The target is an ArsR/SmtB family transcription factor from Marinitoga, possibly one domain of it; proteins of this family typically bind DNA. The binder is an antibody Fv, a heavy chain (HC) paired with a light chain (LC), and residues are counted sequentially along each chain. Every structure and every effect on binding described here comes from computational prediction, not from a laboratory test.

Target sequence: MKNLLYKWGDIIFEKDVEKLANVFSVLGSPIRIKILSLLLERPYCVNHISKSLNISQPLASQHLKSLKENGFVICERDAQRIRYKISSEEFKEFLNKLISEIKKLEVIK

Starting design, HC then LC: VH: EVQLQQSGAELVKPGASVKLSCTASGFTITNKSMHWVKQRPEQGLEWIGRIFPGSGYKKYDPKFQGKATITADTSSNSAYLQLSSLTSEDTAVYYCSRNDTWSDMAYWGQGTLVTVSA VL: DIQMTQSPSSLSASLGGKVTITCKASQDIYDELAWYQHKPGKGPRLLIHYADKLQPGIPSRFSGSGSGRDYSFSISNLEPEDIATYYCLQYLGGYTFGGGTKLEIK

Predicted complex (target, then binder):
Amino acid sequence: MKNLLYKWGDIIFEKDVEKLANVFSVLGSPIRIKILSLLLERPYCVNHISKSLNISQPLASQHLKSLKENGFVICERDAQRIRYKISSEEFKEFLNKLISEIKKLEVIK
Amino acid sequence: EVQLQQSGAELVKPGASVKLSCTASGFTITNKSMHWVKQRPEQGLEWIGRIFPGSGYKKYDPKFQGKATITADTSSNSAYLQLSSLTSEDTAVYYCSRNDTWSDMAYWGQGTLVTVSA
Amino acid sequence: DIQMTQSPSSLSASLGGKVTITCKASQDIYDELAWYQHKPGKGPRLLIHYADKLQPGIPSRFSGSGSGRDYSFSISNLEPEDIATYYCLQYLGGYTFGGGTKLEIK
């Protein structure tokens, strides 16, 4: 009976901690947060993202690749055009909630 | 059916303020950028600004900074445009517009005429 | 600040004919260009986005093309309901409408 309690709590918690740490590591970039905030409005191509954030296209592409590899965004190809979008409605909801709750925290500037 | 219903025509005096409304039906505005566009008599279209109601993020064309204030109320499913310190240059039709999934300003309201007259 | 030069400012054409309208951007806009139809008393109608993508429900006689700074819009087989003013819009950085083209049917 005690071994079953360790198996459920310890295993699940350790795996979730690693996943959570990785998620926040990827989201811990001001540029990547700005990209995600822009994509909450609609899908955009890299040139629009670059212009909106006043960053170079190679830099925007680098951050989009990181977001895509970690499952936060997907791209859709239309002939020679590639547009990026938030990967799911669930993640959109998470981002909106996160932004809203962070604004309420006095200890975080 | 997606619709944007704008408030009725306004006749206002110079120096006053006016607040125009745009009420959405067939969708909720929370995750849709809502735009405002101005058209003076026999003139072209001018973008004023937009709001993303979910985050409250706003952006204005520099020409309208200090003139226009865009707000949204998700509980009434409405976007608003307030114009301050009205002059004859503000006499125009004002349109609200909503993005679609892939395009900016895909759906438009019918327009609201604002006439500034002494 | 991206400027848009739309030509011509007005044009007249015959029913069943074809017209072409152009817009030139002050810099490369990477196909972030839309075309709108505007009739008096109504809100503008989105016809084309991303330079050449026809909106759902828009007849195929409307078309767009171009890249970089130079974009074109055409209406073939002109019909009476095509009498309107047409605008391009760049949406890469801010939002800038072209000056408009008033289409008349003679």
């Amino acid at each position: 009976m005690k071994n079953l309690l360790y198996k459920w709590g310890d295993i699940i918690f350790e795996k979730d901690v690693e996943k959570l740490a990785n998620v926040f590591s990827v989201l811990g970039s001001p540029i990547r947060i700005k990209i995600l905030s822009l994509l909450l409005e609609r899908p955009y191509c890299v040139n629009h993202i670059s212009k909106s954030l006043n960053i170079s296209q190679p830099l925007a592409s680098q951050h989009l690749k990181s977001l895509k590899e970690n499952g936060f965004v997907i791209c859709e190809r239309d002939a020679q055009r590639i547009r990026y979008k938030i990967s799911s409605e669930e993640f959109k909801e998470f981002l909106n909630k996160l932004i809203s709750e962070i604004k309420k925290l006095e200890v975080i500037k | 059916e997606v619709q944007l219903q704008q408030s009725g025509a306004e006749l206002v005096k110079p120096g006053a303020s006016v607040k125009l409304s745009c009420t959405a039906s067939g969708f909720t505005i929370t995750n849709k950028s809502m735009h405002w566009v101005k058209q003076r008599p026999e003139q072209g279209l001018e973008w004023i600004g937009r709001i993303f109601p979910g985050s409250g993020y706003k952006k204005y064309d520099p020409k309208f900074q200090g003139k226009a204030t865009i707000t949204a109320d998700t509980s009434s499913n409405s976007a608003y445009l307030q114009l301050s310190s009205l002059t004859s240059e503000d006499t125009a039709v004002y349109y609200c517009s909503r993005n679609d999934t892939w395009s900016d300003m895909a759906y438009w309201g019918q327009g609201t005429l604002v006439t500034v007259s002494a | 600040d991206i400027q848009m030069t739309q030509s011509p400012s007005s044009l007249s054409a015959s029913l069943g004919g074809k017209v072409t309208i152009t817009c030139k951007a002050s810099q490369d806009i990477y196909d972030e260009l839309a075309w709108y139809q505007h009739k008096p008393g109504k809100g503008p109608r989105l016809l084309i986005h991303y330079a050449d993508k026809l909106q759902p429900g828009i007849p195929s006689r409307f078309s767009g093309s171009g890249s970089g700074r130079d974009y074109s819009f055409s209406i073939s087989n002109l019909e009476p309901e095509d009498i309107a003013t047409y605008y391009c819009l760049q949406y890469l950085g801010g939002y800038t409408f072209g000056g408009g083209t008033k289409l008349e049917i003679k």

The starting design sits across target helices, strands and a connecting loop. HC N31 hydrogen-bonds to target N96, while HC S33 and R50 both engage target E41, R50 through a salt bridge. HC F52 packs against L40 and E41, and HC W102 covers P43, E76, R83 and K85. The arginines of the target meet acids of the binder: HC D104 pairs with R42, and LC D31 and D52 pair with R81. LC Y30 and L92 rest on the helix around N47, H48 and K51. This is the first working design; each candidate below is compared with the working design of its moment.

## HC T101P

T101 lies in CDR-H3, where it makes only slight contact with target R42 and P43. Describe the change in predicted affinity resulting from T101P.

Result: Predicted affinity falls, so the working design stays. P101 makes the same slight contact as before. The differences lie in the light chain: Y50 gains a hydrogen bond to R42 but loses its backbone bond to R81, E32 no longer packs on C45, and the D52 salt bridge with R81 disappears. Losing that charge pairing is a plausible reason for the drop.

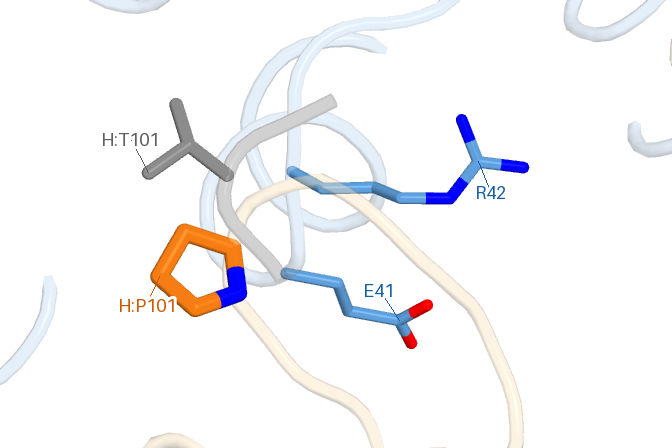
HC T101P, with target residues E41 and R42; the old side chain is gray, the new one orange and the target's residues blue. These views use one predicted model apiece and draw its polar contacts as dashes; some don't hold up in repeat predictions, and the text doesn't count them.

## HC W102S with LC L92F

HC W102, in CDR-H3, packs on target P43, E76, R83 and K85. LC L92, in CDR-L3, packs on N47, H48 and K51. Is the W102S and L92F variant a weaker or stronger partner for the target?

Result: Stronger, according to the prediction, and it becomes the working design. S102 keeps only a light touch on R42, so the tryptophan's contacts are given up. F92 covers the same three residues as leucine did, and its larger aromatic side chain may suit them better. The two mutations arrive together, so neither can claim the gain.

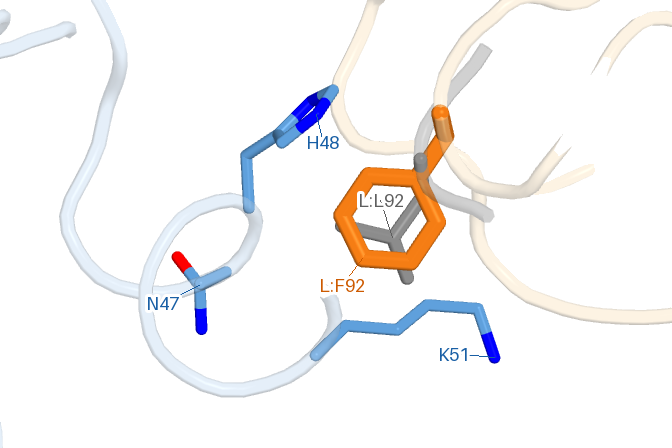
LC L92F, with target residues N47, H48 and K51.

## LC K53R with LC F92K

K53, in CDR-L2, forms a salt bridge with target D78. F92 packs on N47, H48 and K51. How would K53R and F92K change the binder's engagement with the target?

Result: They weaken it greatly, by prediction, and the working design is unchanged. The model gives no reliable placement for this candidate, so no new contacts can be read. K53R preserves positive charge, whereas F92K swaps an aromatic ring for a charge near target K51; that repulsion may contribute, though the pair is not separated.

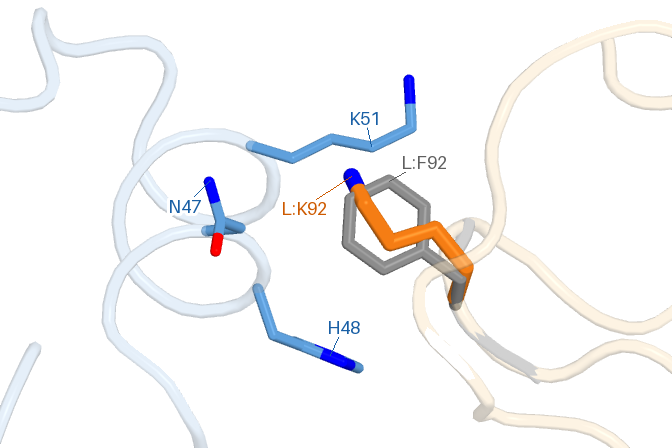
LC F92K, laid onto the earlier design's pose, with target residues N47, H48 and K51.

## LC Y30D

Y30, in CDR-L1, packs on target N47. Does Y30D leave binding intact?

Result: No, it is predicted to impair binding, and the candidate is set aside. D30 turns to R81, packing on it and forming a salt bridge, but the contact with N47 is gone. LC D31 already pairs with R81 in the starting design, so a second acid there may add little to offset the lost tyrosine packing.

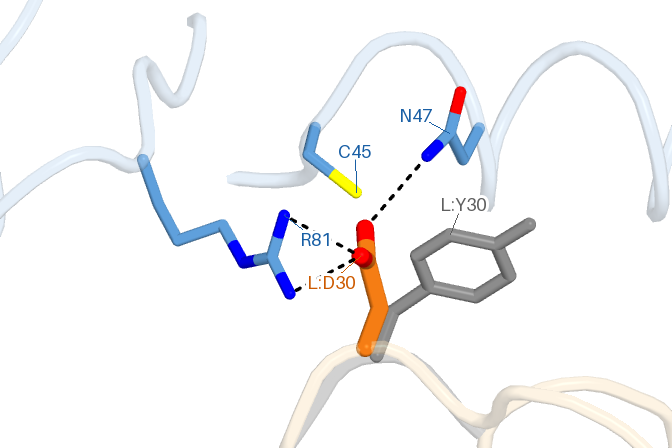
LC Y30D, with target residues C45, N47 and R81.

## HC S33R

S33, in CDR-H1, hydrogen-bonds to target E41 through both its side chain and its backbone. Should S33R be considered a gain-of-binding variant?

Result: No, it is predicted to lose binding, and the working design stands. R33 packs on E41 and forms a salt bridge with it, which looks attractive in isolation. The much larger side chain may be poorly accommodated where a serine fits, but the listed contacts do not show this directly.

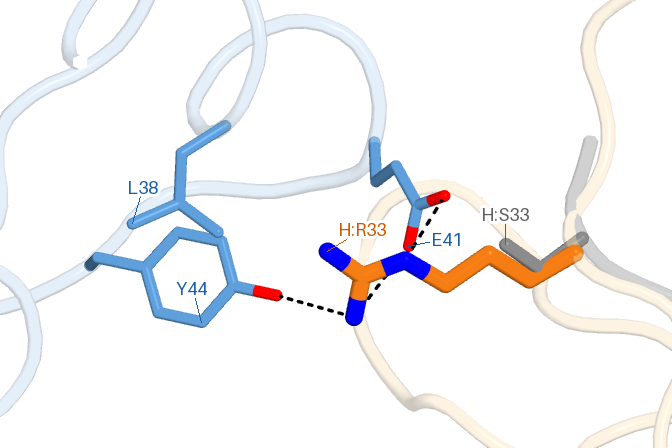
HC S33R, with target residues L38, E41 and Y44.

## LC Y50D

Y50, in CDR-L2, packs on target R42 and R83, and its side chain hydrogen-bonds to R42 and to the backbone of P43. Is the Y50D variant going to bind the target worse?

Result: No, about equally, by prediction, and the working design is kept. D50 replaces that set of contacts with a salt bridge to R83, while HC N31 loses its packing on N96. An acid facing an arginine is a favorable pairing, which may compensate for the missing tyrosine contacts.

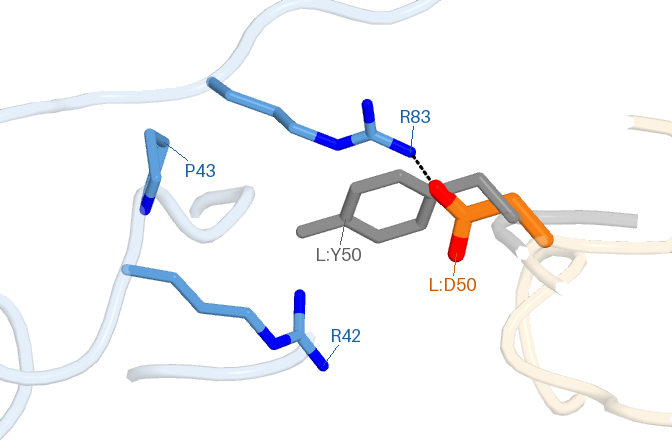
LC Y50D, with target residues R42, P43 and R83.

## HC F52Y with HC S55T

Both positions are in CDR-H2. F52 packs on target E41, and S55 makes a backbone hydrogen bond to K103. Describe the change in predicted affinity resulting from F52Y and S55T together.

Result: Predicted affinity rises, and this pair is carried forward as the working design. Y52 now packs on L40, E41 and N96 and hydrogen-bonds to N96. T55 keeps the backbone bond to K103 and adds packing on I99. The tyrosine's hydroxyl and the threonine's extra methyl both offer plausible reasons, but the candidate does not tell them apart.

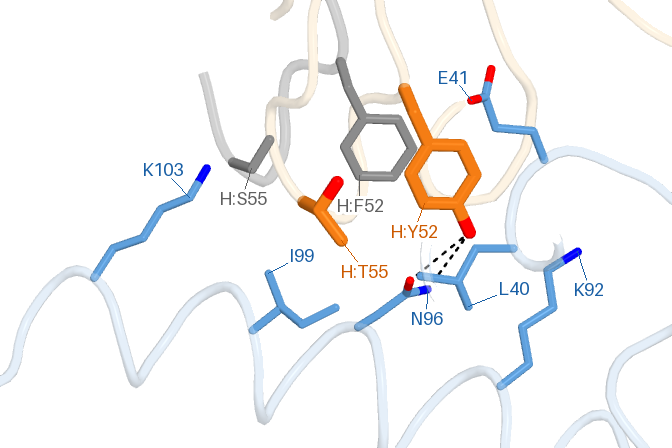
HC F52Y and S55T, with target residues L40, E41, K92, N96, I99 and K103.

## HC N31W with LC Y30R

HC N31 packs on target K92 and hydrogen-bonds to N96. LC Y30 packs on N47 and R81. Is the N31W and Y30R variant a weaker or stronger partner for the target?

Result: Much weaker, it is predicted, and the working design remains. No trustworthy placement emerges, so the new contacts are unknown. Tryptophan is far bulkier than asparagine and may not fit against K92 and N96, but Y30R could equally be responsible.

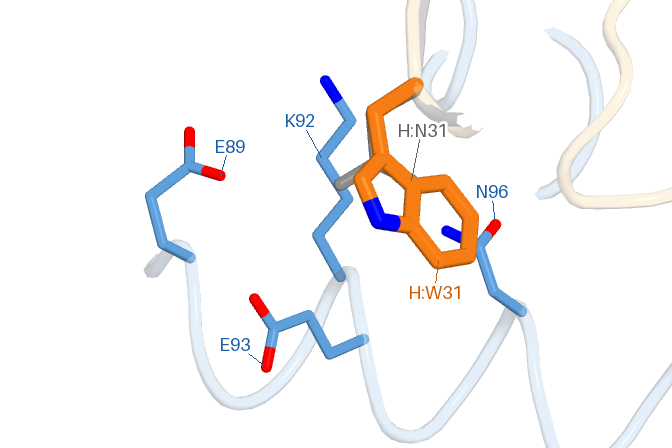
HC N31W, laid onto the earlier design's pose, with target residues E89, K92, E93 and N96.

## HC Y52F with LC Y30D

HC Y52 packs on target L40, E41 and N96 and hydrogen-bonds to N96. LC Y30 packs on N47 and R81. How would Y52F and Y30D change the binder's engagement with the target?

Result: They weaken it severely, by prediction, and neither mutation is kept. F52 packs on E41 alone, and D30 only grazes C45 and N47. LC D31 gains packing on R81, and LC Y50 gains a side-chain bond to the backbone of P43. Phenylalanine lacks the hydroxyl needed for the N96 hydrogen bond, a likely part of the loss, with the share of Y30D unresolved.

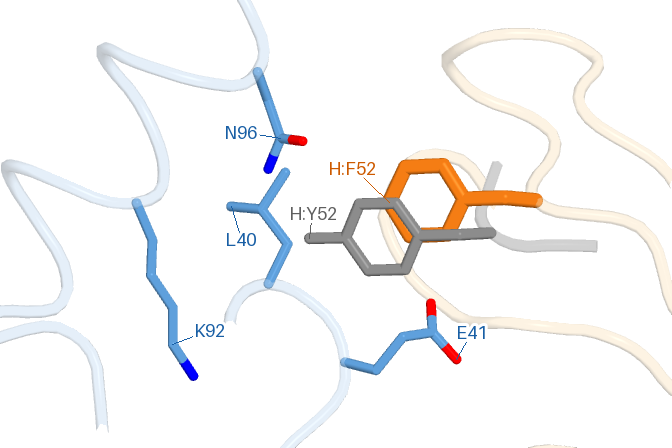
HC Y52F, with target residues L40, E41, K92 and N96.

## HC S33G with HC Y52K

S33 hydrogen-bonds to target E41. Y52 packs on L40, E41 and N96 and hydrogen-bonds to N96. Does the combination of S33G and Y52K leave binding intact?

Result: No, it is predicted to impair binding, and the working design is retained. G33 still reaches E41 through a backbone hydrogen bond, but K52 makes only marginal contact with S37, L40 and E41. HC N31 also loses its bond to N96, and HC R50 its packing on E41. Lysine has no aromatic ring to replace tyrosine's packing, which may explain part of the decline.

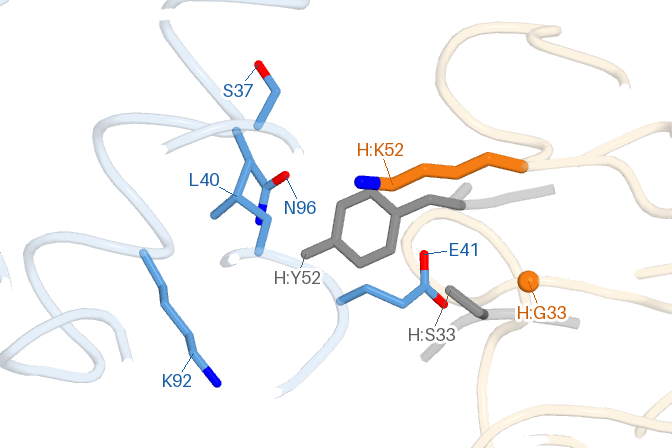
HC Y52K and S33G, with target residues S37, L40, E41, K92 and N96.

## LC E32L

E32, in CDR-L1, forms a salt bridge with target R42, and it packs on and hydrogen-bonds to H48. Should E32L be considered a gain-of-binding variant?

Result: No, it is predicted to lose binding heavily, and the working design is untouched. The model finds no dependable placement, so there are no new contacts to compare. Leucine has neither the charge to pair with R42 nor a polar group to bond with H48, and here the mutation stands alone.

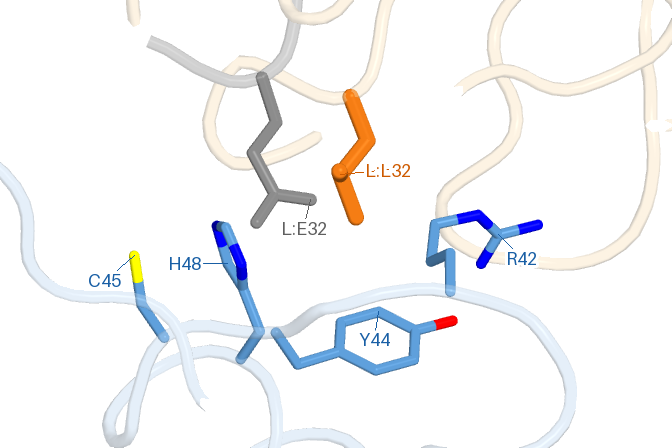
LC E32L, with target residues R42, Y44, C45 and H48.

## HC G54F with LC Y30I

HC G54, in CDR-H2, lightly touches target N96 and S100. LC Y30 packs on N47 and R81. Is the G54F and Y30I variant going to bind the target worse?

Result: Yes, far worse, by prediction, and the candidate is dropped. The contacts do not explain it well: F54 gains packing on N96, K97 and S100, and I30 still packs on N47 and R81. HC R50 does lose its packing on E41. A large hydrophobic ring against this mostly polar patch may be unfavorable, but the two mutations cannot be separated.

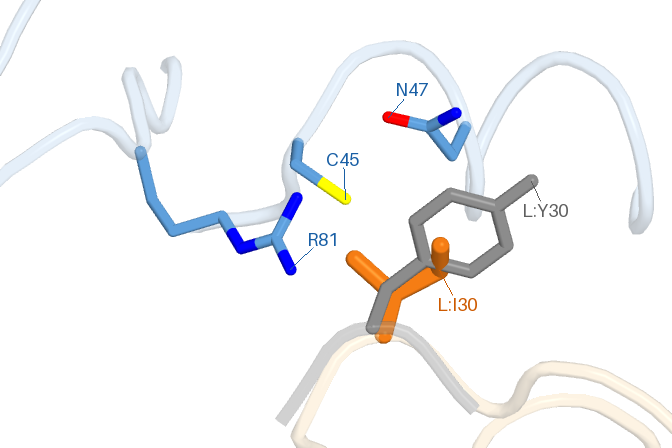
LC Y30I, with target residues C45, N47 and R81.

## HC R50N with HC Y57N

R50 packs on target E41 and forms a salt bridge with it. Y57, also in CDR-H2, only brushes E41. Describe the change in predicted affinity resulting from R50N and Y57N.

Result: Predicted affinity holds steady, and the working design is not replaced. N50 barely reaches E41, but HC K59 forms a salt bridge with that same glutamate, and N57 hydrogen-bonds to K103. The new positive partner for E41 probably offsets the lost one.

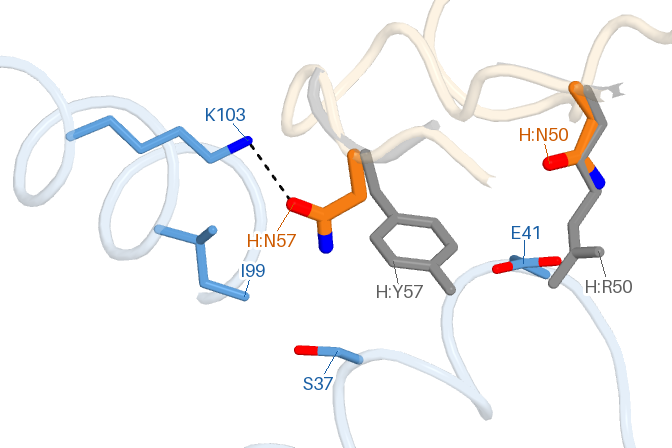
HC Y57N and R50N, with target residues S37, E41, I99 and K103.

## HC N31S with HC T101P

N31 packs on target K92 and hydrogen-bonds to N96. T101 lightly touches R42 and P43. Is the N31S and T101P variant a weaker or stronger partner for the target?

Result: Apparently neither, by prediction, so the working design stays. S31 has only slight contact with K92 and N96, and P101 touches what threonine did. LC Y50 gains a side-chain bond to the backbone of P43, which may offset the lost N96 bond. T101P lowered the prediction when tried alone in the starting design, so its effect may depend on its surroundings.

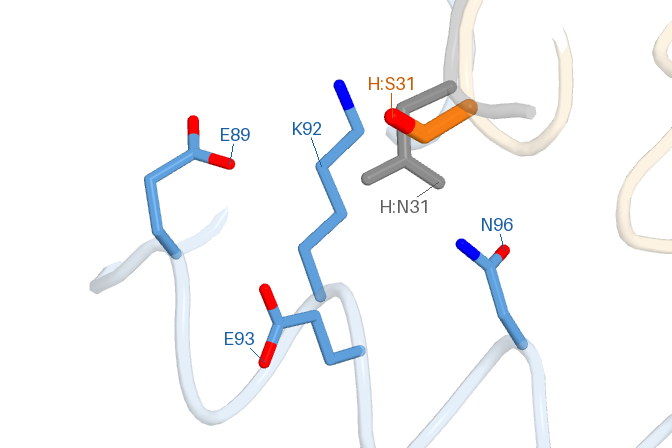
HC N31S, with target residues E89, K92, E93 and N96.

## HC Y52W with LC Y91R

HC Y52 packs on target L40, E41 and N96 and hydrogen-bonds to N96. LC Y91, in CDR-L3, packs on R42. How would Y52W and Y91R change the binder's engagement with the target?

Result: They are predicted to weaken it, and the working design is kept. W52 packs on and hydrogen-bonds to E41, but the contacts with L40 and N96 are lost, as is HC T55's packing on I99. R91 still packs on R42 and adds a backbone bond to H48, yet it places like charges side by side. That repulsion may contribute, without excluding a cost from W52.

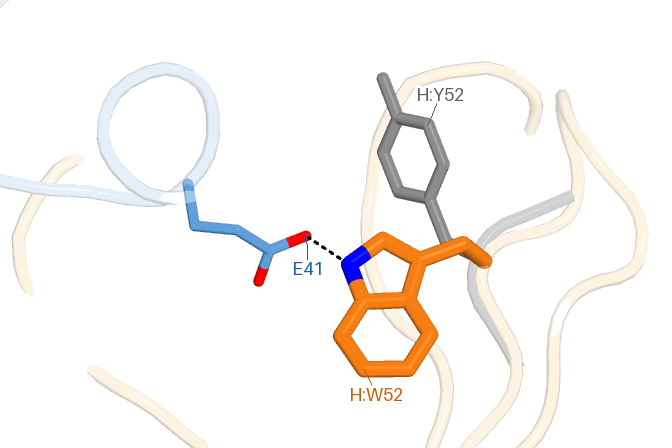
HC Y52W, with the old binder laid onto the new pose and target residue E41.

## HC S102D

S102, in CDR-H3, makes only faint contact with target R42 and P43. Does S102D leave binding intact?

Result: Yes, and it is predicted to improve it; the mutation enters the working design. The contacts do not explain why. D102 sits near target E76, a like charge that would normally be unhelpful, and the only listed gain is LC K53 packing on D78.

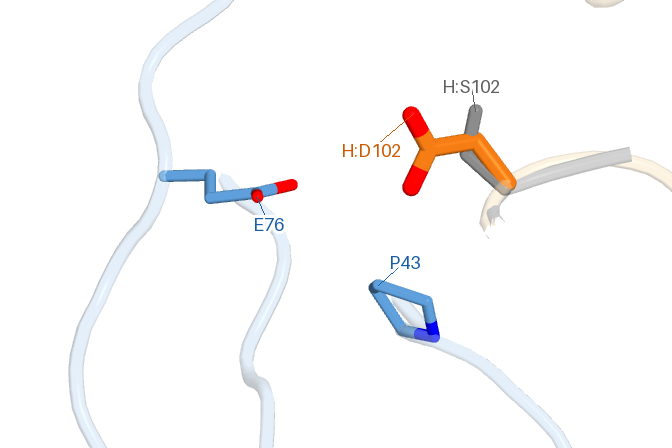
HC S102D, with target residues P43 and E76.

## The final design

The overall best is the working design after S102D. It carries HC F52Y, S55T and W102D, plus LC L92F, and is predicted to bind far better than the starting design.

Final design, HC then LC: VH: EVQLQQSGAELVKPGASVKLSCTASGFTITNKSMHWVKQRPEQGLEWIGRIYPGTGYKKYDPKFQGKATITADTSSNSAYLQLSSLTSEDTAVYYCSRNDTDSDMAYWGQGTLVTVSA VL: DIQMTQSPSSLSASLGGKVTITCKASQDIYDELAWYQHKPGKGPRLLIHYADKLQPGIPSRFSGSGSGRDYSFSISNLEPEDIATYYCLQYFGGYTFGGGTKLEIK

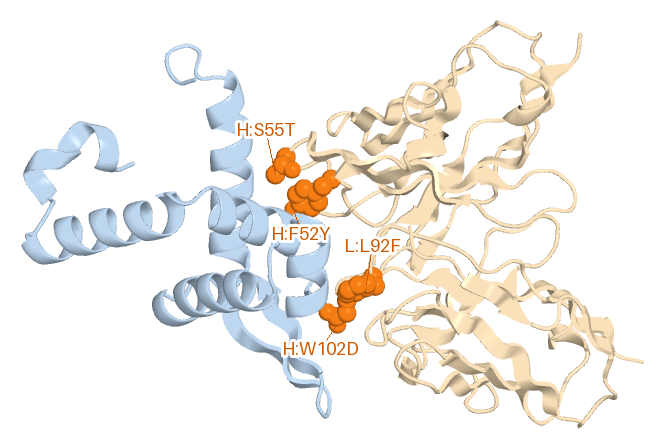
The whole final complex, with the target pale blue, the binder pale orange and the side chains that differ from the start shown as orange spheres.

## What this target wants from a binder

The predictions favor acids against the target's arginines. LC E32 is the clearest case, since changing it alone to leucine is heavily penalized. HC D104 with R42, and LC D31 and D52 with R81, follow the same logic, though none of the three is ever mutated.

On the helices, HC 52 favors tyrosine, which packs on L40, E41 and N96 and bonds to N96. Phenylalanine, lysine and tryptophan all lose that bond and all score worse in prediction, though always with a second mutation present. HC 55 does well as threonine, tested only alongside F52Y. HC 33 favors a small polar residue: arginine alone is worse, and glycine is worse in company with Y52K.

LC 30 favors tyrosine. Aspartate alone is worse, and arginine, isoleucine and aspartate in pairs are far worse. LC 92 suits an aromatic residue over N47, H48 and K51, while lysine appears in a failed pair.

Other positions look more forgiving. LC 50 accepts aspartate for tyrosine, HC 31 tolerates serine in a pair, and HC R50 can apparently be replaced when K59 takes over E41. HC 102 does not need its original tryptophan, and aspartate is preferred to serine there for reasons the contacts leave open.

What to avoid, then, is uncharged replacement of LC E32, added positive charge beside R42 or K51, and bulk at HC 31, 33 or 54, with the evidence at 31 and 54 coming only from pairs. A new contact is no guarantee either: several candidates gain salt bridges or packing and are still predicted to bind less well.